# Interface substitutions in an antibody Fv modelled against a DUF493 protein

## The starting complex

The starting design was an antibody Fv modelled against a DUF493 domain-containing protein from Deferribacterales, possibly represented by a single domain.

Target: MEYPARFTYKMMGDDTESFRDSVNAVFVMKEVLETQERKSSSGKYVSISVTVDVEDYRELRSIYEMISQIEGLKYHL

Starting Fv: VH: EVKLEESGGGLVQPGGSMKLSCAASGFTVGNSFMDWVRQSPEKGLEWVAEIEPKAFGSAIHYAESVKGRFTVSRDDSKSSVYLQMNSLRAEDTGIYYCSGGSYSYWGQGTLVTVSA VL: QVVLTQSPGIMSASPGEKVTITCSASSSVDLLYWFQQKPGTSPKLWIYSASNLASGVPARFRGSGSGTSYSLTISRMEAEDAATYYCQQVLTPPYTFGGGTKLEIK

The two are predicted to dock like this:
């Protein structure tokens, strides 16, 4: 993959402030280019998409790993 | 809840072939790093292969010790990853783990024994 | 490929003792992971990216290091910490593991 790369991370989890706070914390040091939220039809879950430029493979994978450790994460879409 | 389950292990003669399966639930395998890791008393944990998420281009990497003999494949419709092992050697004996989410999730392992 | 050398291979510690396990790399790595494994179970991700505790890992654990020198430290040994610990680099394929450190409780 050629760097820097524009990448969209997609996360689904509980529709809670705690989950949103955890997602925001992953990207606190990044310029977020785009954010999109979509709630499930039941209202239980939210899908959050965050688009950032990643500088190299180390950063790309580090962000992926931080997302994977979020409490309340149901799917890493 | 994320679950991974390996299957397909057993006894095989040197030079033989075997195909391992890893069934996943609770996530989409095509959106995840998926790895095969094996373990033996002599070598401990040994990374075997990785397939990248679709968004990263689905590139596949192999340990040098298995290149040309082992093949990873992924079937998103079945939520599964496979390890085709050919030309098996005694040193391939071990417990084979499927791991996902960049090592965040692990299956129970399946034992492969290569012995005459 | 990157070679990871863990030290010591085996050690024992009494409850409450500070424990330090090291992982030395043959070349510089930045994506260094630690795994805990108990007999009869699968490895568990314990520390990722050198210093971040995985979910559910007790705060007495700490990862540190950079470049070619990394360590896992337990501030006060507990009986449940007896396990084998492995380091792994994930920056450049092949994603090699260290040889493991078996930590026993006295």
């Amino acid at each position: 993959m050629e760097y820097p790369a524009r990448f969209t991370y997609k996360m689904m989890g509980d529709d809670t402030e705690s989950f949103r706070d955890s997602v925001n914390a992953v990207f606190v040091m990044k310029e977020v280019l785009e954010t999109q939220e979509r709630k499930s039809s039941s209202g239980k879950y939210v899908s959050i998409s965050v688009t950032v430029d990643v500088e190299d493979y180390r950063e790309l994978r580090s962000i992926y790993e931080m997302i994977s450790q979020i409490e309340g994460l149901k799917y890493h879409l | 809840e994320v679950k991974l389950e390996e299957s397909g292990g057993g006894l095989v003669q040197p030079g033989g072939s075997m195909k391992l399966s890893c069934a996943a639930s609770g996530f989409t395998v095509g959106n995840s790093f998926m790895d095969w890791v094996r373990q033996s008393p002599e070598k401990g944990l040994e990374w075997v292969a990785e397939i990248e998420p679709k968004a990263f281009g689905s590139a596949i990497h192999y340990a040098e010790s298995v290149k040309g003999r082992f093949t990873v494949s992924r079937d998103d419709s079945k939520s599964s990853v496979y390890l085709q092992m050919n030309s098996l050697r005694a040193e391939d004996t071990g417990i084979y783990y499927c791991s996902g989410g960049s090592y965040s999730y692990w299956g129970q392992g399946t034992l492969v024994t290569v012995s005459a | 490929q990157v070679v990871l050398t863990q030290s010591p291979g085996i050690m024992s510690a009494s409850p409450g003792e500070k424990v330090t396990i090291t992982c030395s790399a043959s070349s510089s790595v930045d994506l260094l992971y630690w795994f805990q494994q108990k007999p009869g179970t699968s490895p568990k991700l314990w520390i990722y990216s050198a210093s971040n505790l995985a979910s559910g890992v007790p705060a007495r654990f700490r990862g540190s290091g950079s470049g070619t020198s990394y360590s896992l430290t337990i501030s006060r040994m507990e009986a449940e910490d007896a396990a084998t610990y492995y380091c792994q680099q994930v920056l450049t394929p092949p994603y090699t593991f260290g040889g493991g450190t078996k930590l026993e409780i006295k």

Every structure described here, and every gain, loss or lack of change in binding, was a computational estimate rather than a measurement. Heavy- and light-chain residues carry the prefixes H: and L:, and target residues carry none. Numbering is sequential along each chain, not by an antibody scheme.

The Fv sat mainly on the target helix spanning Y57 to Q69. There, R61 formed a salt bridge with H:E50, hydrogen-bonded to H:S102 and packed against H:F33, L:L31 and L:V90. The light chain also reached R58, E65, M66 and Q69, while the heavy chain extended to F7 and L77. Each variant was compared with its parent, the best design up to that point.

## Contacts around F7, Y64 and R58

Variant 1 carried H:F56V in CDR-H2, where the phenylalanine had packed against F7 and L60. For this substitution, predicted binding to the target was much higher, and the variant became the parent. Valine kept both contacts and added Y64. Elsewhere, H:F33 reached Y57, H:P53 replaced H:S102 against Y64, and the H:G101 backbone hydrogen-bonded to S68. A smaller hydrophobic side chain probably let the loop settle closer.

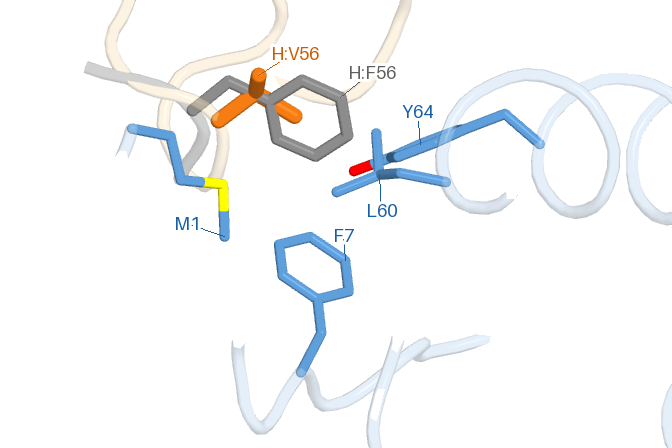
H:F56V is shown with target M1, F7, L60 and Y64, with the old side chain gray, the new one orange and target residues blue. Throughout, dashed lines are the polar contacts of just the one model drawn; the description keeps to bonds found in a majority of the models.

Variant 2 combined H:F33V, L:Y33D and L:V90I. H:F33 had lain against Y57, R61 and Y64, L:Y33 had packed on and hydrogen-bonded to E65, and L:V90 had touched R61. Binding dropped sharply, according to the model, and no reliable docking emerged. Removing two aromatic rings and placing a negative charge near E65 were plausible causes, but their effects could not be separated.

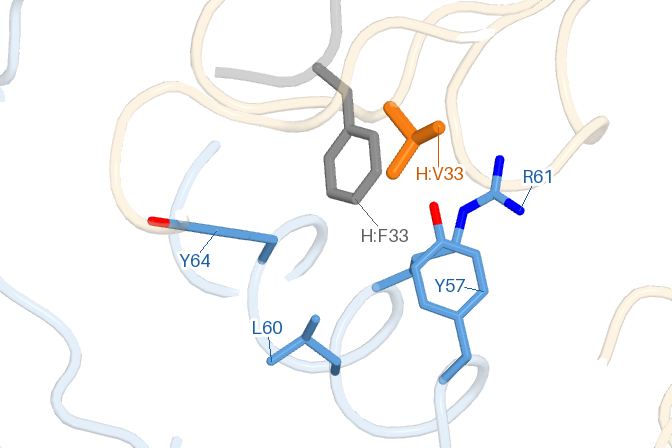
H:F33V is shown with target Y57, L60, R61 and Y64.

Variant 3 introduced L:D30Q in CDR-L1, where the aspartate had rested against R58. The substitution left the binder neither more nor less potent in the prediction, and the parent was retained. Glutamine packed on R58 too, suggesting that this contact did not then depend on charge.

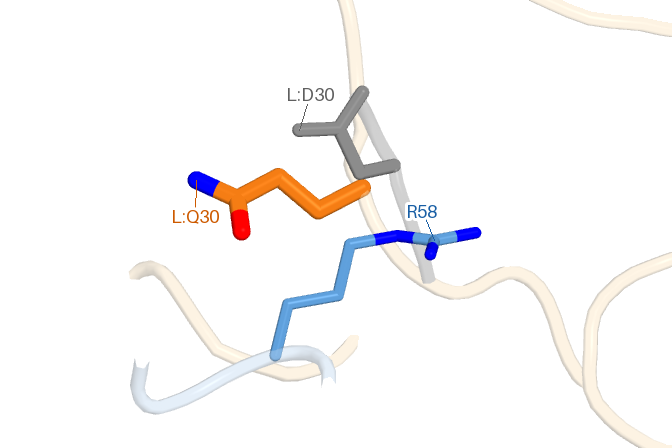
L:D30Q is shown with target R58.

## The heavy-chain loops and the central helix

Variant 4 comprised H:G26K, H:P53L and H:Y103V. H:G26 had grazed K74 and Y75, H:P53 had packed against Y64, and H:Y103 had only brushed R61. For this set, computed binding was much lower. Lysine grazed Y75, leucine scarcely reached Y64, and valine made no lasting contact. The H:V56 contact with Y64 disappeared, as did the hydrogen bonds from H:G101 to S68 and H:S102 to R61. These residues may have mattered chiefly for loop shape.

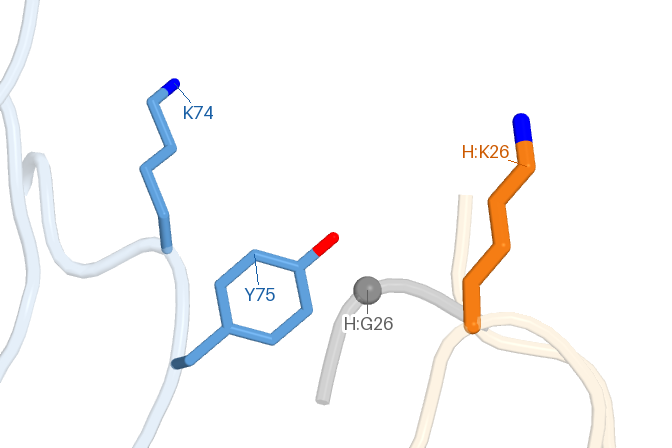
H:G26K is shown with target K74 and Y75.

Variant 5 tested H:S102R in CDR-H3, replacing a serine that had hydrogen-bonded to R61 and E65. Modelled binding fell steeply. The arginine packed on Y64 but lost both bonds and brought its positive charge close to R61. Repulsion probably outweighed a new backbone hydrogen bond between H:T28 and Y75.

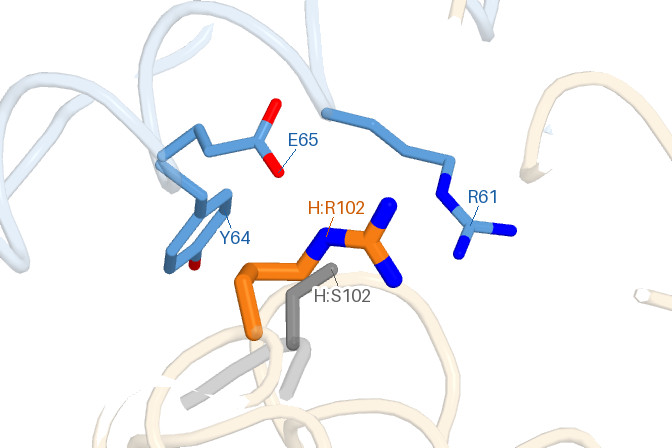
H:S102R is shown with target R61, Y64 and E65.

Variant 6 joined H:S32Y, H:S102V and L:Y48F. H:S32 had made no lasting target contact, H:S102 had bonded to R61 and E65, and the framework residue L:Y48 had packed against E65, M66 and Q69. Together they rendered the binder more potent in the prediction, and all three were carried forward.

H:Y32 packed on H76 and hydrogen-bonded to its backbone, H:V102 lay against R61 and E65, and L:F48 kept E65 and Q69 but not M66. The H:G26 backbone bonded to Y75, H:E52 replaced H:F33 against Y57, and a salt bridge from L:D30 replaced the CDR-L1 packing on R58. The added grip on the target strand may have helped, although no substitution was isolated.

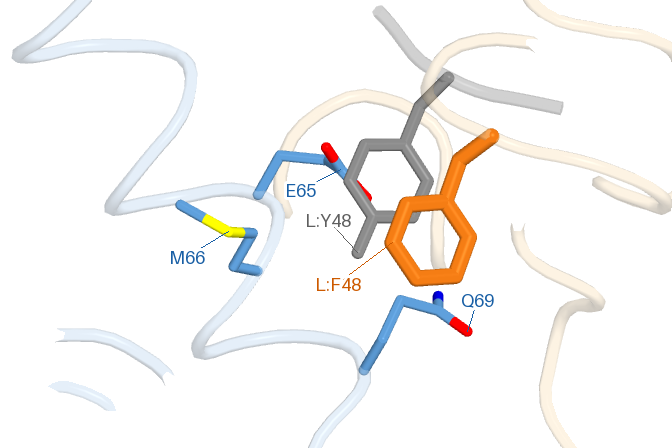
L:Y48F is shown with target E65, M66 and Q69.

## CDR-H2 and its surroundings

Variant 7 carried H:V56R, H:Y105F and L:V90D. H:V56 had packed against F7, L60 and Y64, H:Y105 had skimmed S68 and L73, and the L:V90 backbone had hydrogen-bonded to R61. For this combination, expected binding was far lower, and the Fv could not be placed with confidence. A long, charged arginine seemed ill suited to the hydrophobic patch, though the other substitutions may have contributed.

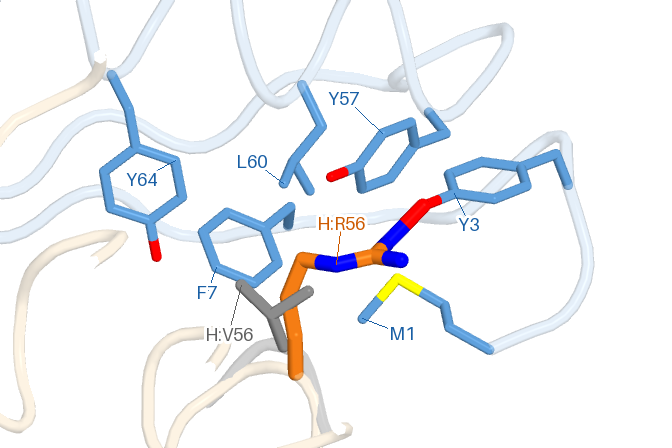
H:V56R is shown with target M1, Y3, F7, Y57, L60 and Y64.

Variant 8 brought together H:A55W, H:Y105M and L:V90N. H:A55 had packed against F7, and the other two residues had the contacts just described. Binding dropped sharply in the model, which gave no dependable arrangement of the complex. Tryptophan may have crowded F7, but this variant also shared two altered positions with the preceding one.

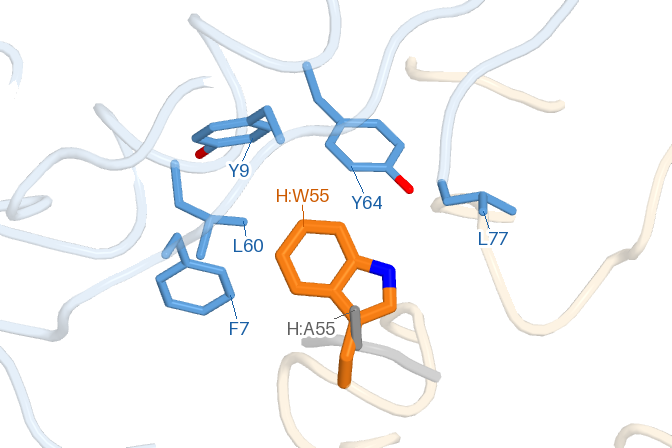
H:A55W is shown with target F7, Y9, L60, Y64 and L77.

Variant 9 introduced H:E52Y, where the glutamate had packed on and hydrogen-bonded to Y57. The substitution was predicted to make the binder much less potent. Tyrosine preserved both interactions, so the local contacts did not explain the result. H:Y105 gained a bond to the S68 backbone, but H:G26 and H:F27 lost Y75, and H:F33 lost R61. The larger ring may have shifted the heavy chain.

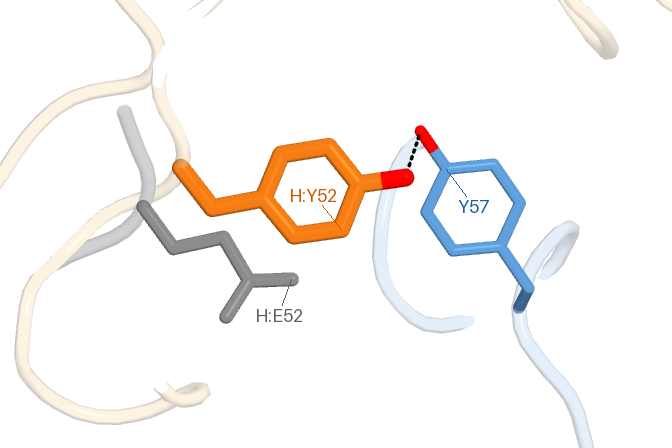
H:E52Y is shown with target Y57.

Variant 10 combined H:A55V, H:V56R and L:S49N. H:A55 had touched F7, H:V56 had packed against F7, L60 and Y64, and L:S49 had lightly contacted E65. For these substitutions, predicted binding was much lower, and the docking was uncertain. Extra bulk and charge at the hydrophobic patch again offered a possible explanation.

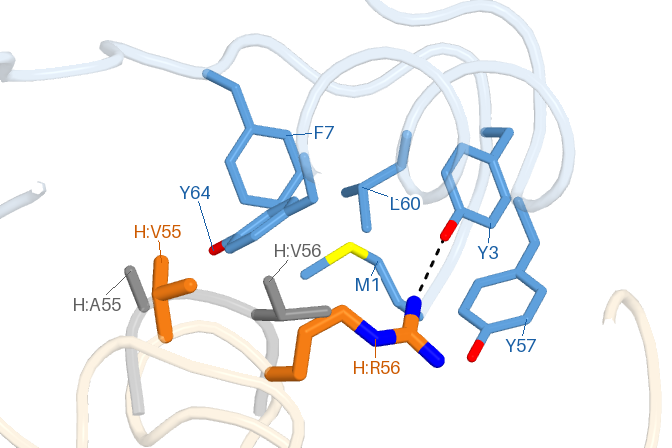
H:V56R and H:A55V are shown with target M1, Y3, F7, Y57, L60 and Y64.

## CDR-H3 and the flanking contacts

Variant 11 tested H:G101T, at a glycine whose backbone had hydrogen-bonded to S68. Binding declined steeply, according to the model. Threonine packed on S68 in place of that bond. H:S104 gained a bond to S68 and packing increased at Y57 and R58, yet H:G26 lost its bond to Y75. A branched side chain may have disturbed a close backbone approach that glycine allowed.

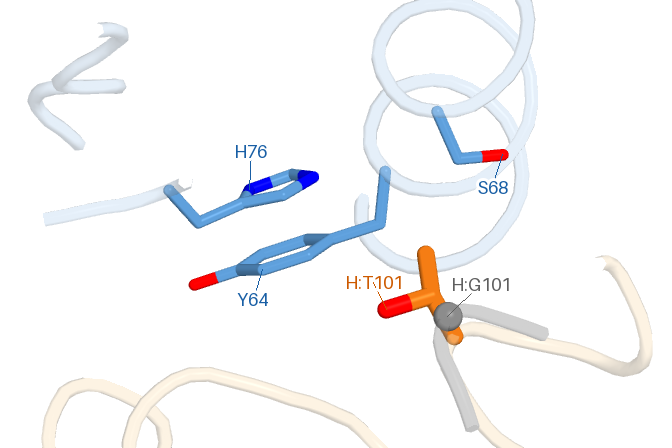
H:G101T is shown with target Y64, S68 and H76.

Variant 12 comprised H:G26N, H:V102R and L:D30E. The H:G26 backbone had bonded to Y75, H:V102 had packed on R61 and E65, and L:D30 had formed a salt bridge with R58. The set rendered the binder much less potent in the prediction. Asparagine only grazed Y75, glutamate kept the bridge, and L:S55 lost its backbone bond to Q69. Arginine packed on E65 and S68 and formed a salt bridge with E65, but again lay near R61. As in variant 5, repulsion was a likely contributor.

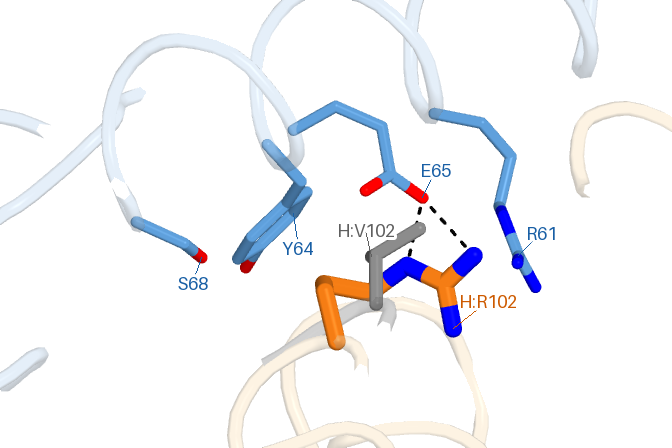
H:V102R is shown with target R61, Y64, E65 and S68.

Variant 13 carried L:F48Y, L:S51T and L:L91D. L:F48 had packed against E65 and Q69, L:S51 had made no persistent contact, and L:L91 in CDR-L3 had packed on R58. For this combination, computed binding was higher, and it became the parent. The restored tyrosine regained M66, while threonine stayed clear of the target. Aspartate kept the packing on R58 and added a salt bridge. L:D30 and L:L31 also packed on R58, although L:V90 lost its bond to R61. Charge pairing plausibly helped, but was not tested alone.

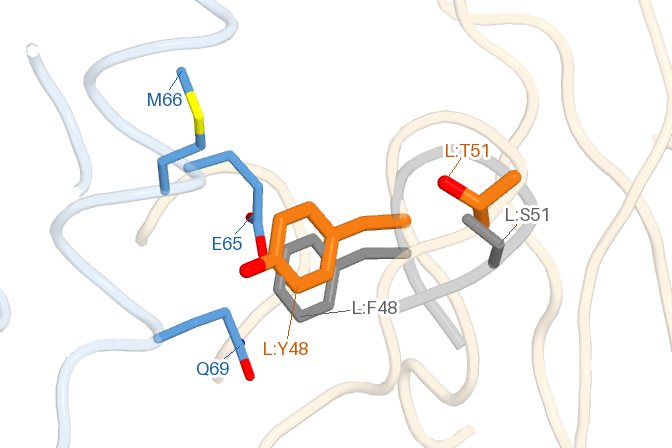
L:F48Y and L:S51T are shown with target E65, M66 and Q69.

Variant 14 joined H:Y32K, H:V56R and L:Y48D. H:Y32 had engaged H76, H:V56 had packed on F7, L60 and Y64, and L:Y48 had covered E65, M66 and Q69. Modelled binding fell sharply, with no trustworthy binding geometry. Each substitution put a charge in place of a packing residue, including an acid near E65, and any could have been responsible.

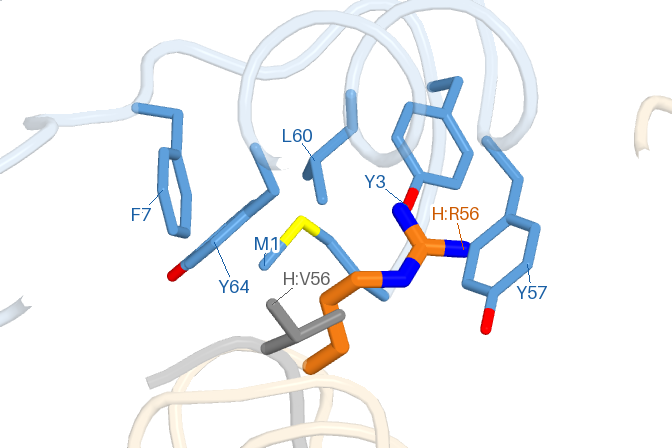
H:V56R is shown with target M1, Y3, F7, Y57, L60 and Y64, with the variant overlaid on the earlier design's pose.

Variant 15 combined H:Y32N, H:V102A and L:Y48F. H:Y32 had packed on and bonded to H76, H:V102 had lain against R61 and E65, and L:Y48 had contacted E65, M66 and Q69. These changes were predicted to leave the binder much less potent. Asparagine hardly reached H76 and alanine kept only E65, whereas phenylalanine retained the tyrosine's contacts. Despite gains at S68 and R61, H:F27 lost Y75, H:F33 lost L60, and H:E52 lost its bond to Y57. The two smaller heavy-chain side chains were the likelier cause.

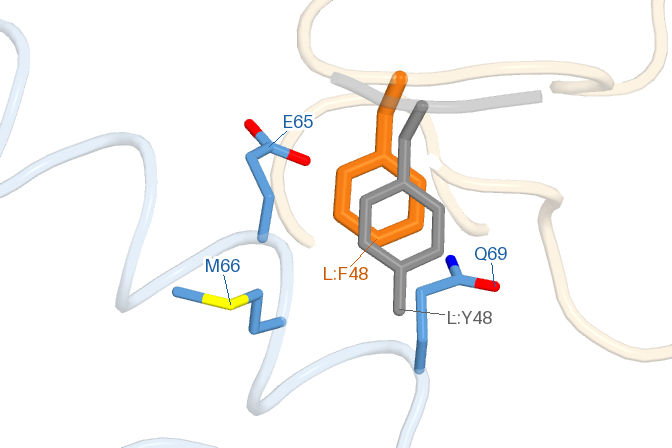
L:Y48F is shown with target E65, M66 and Q69.

## The assembled interface

Variant 13 was the best design overall, with a confidently modelled interface and much stronger predicted binding than the start. It differed from the start by H:S32Y, H:F56V, H:S102V, L:S51T and L:L91D.

Final Fv: VH: EVKLEESGGGLVQPGGSMKLSCAASGFTVGNYFMDWVRQSPEKGLEWVAEIEPKAVGSAIHYAESVKGRFTVSRDDSKSSVYLQMNSLRAEDTGIYYCSGGVYSYWGQGTLVTVSA VL: QVVLTQSPGIMSASPGEKVTITCSASSSVDLLYWFQQKPGTSPKLWIYSATNLASGVPARFRGSGSGTSYSLTISRMEAEDAATYYCQQVDTPPYTFGGGTKLEIK

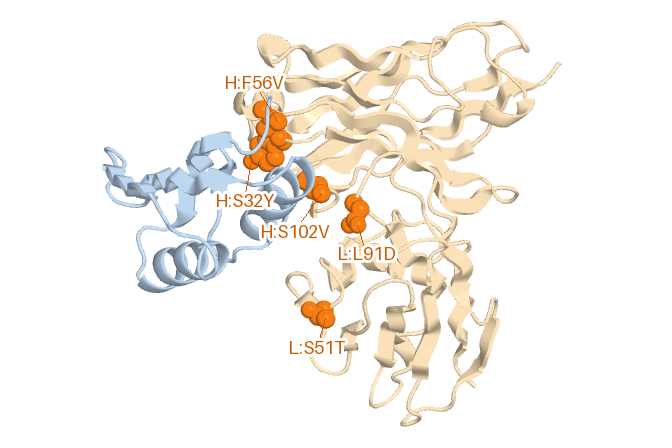
The final complex is shown with the target pale blue, the binder pale orange and side chains that differ from the start as orange spheres.

The predictions favored a compact hydrophobic residue, H:V56, against F7, L60 and Y64, with the small H:A55 beside it. Along the helix, they favored acidic partners for the arginines, H:E50 for R61 and L:D30 and L:D91 for R58, although glutamine was tolerated at L:30 in an earlier parent. The best design also placed aromatic rings at H:33 over Y57 to Y64, at L:33 against E65, and at L:48, where both tyrosine and phenylalanine served. H:V102 packed on R61 and E65, while H:Y32 and the H:G26 backbone held H76 and Y75. Much of this support came from combined substitutions.

The clearest changes to avoid, each tested alone, were arginine at H:102 near R61, tyrosine in place of H:E52, and threonine in place of H:G101. With less certainty, the predictions also disfavored charge or bulk at the F7 patch, acids facing E65, and removal of the aromatic rings at H:32 and H:33.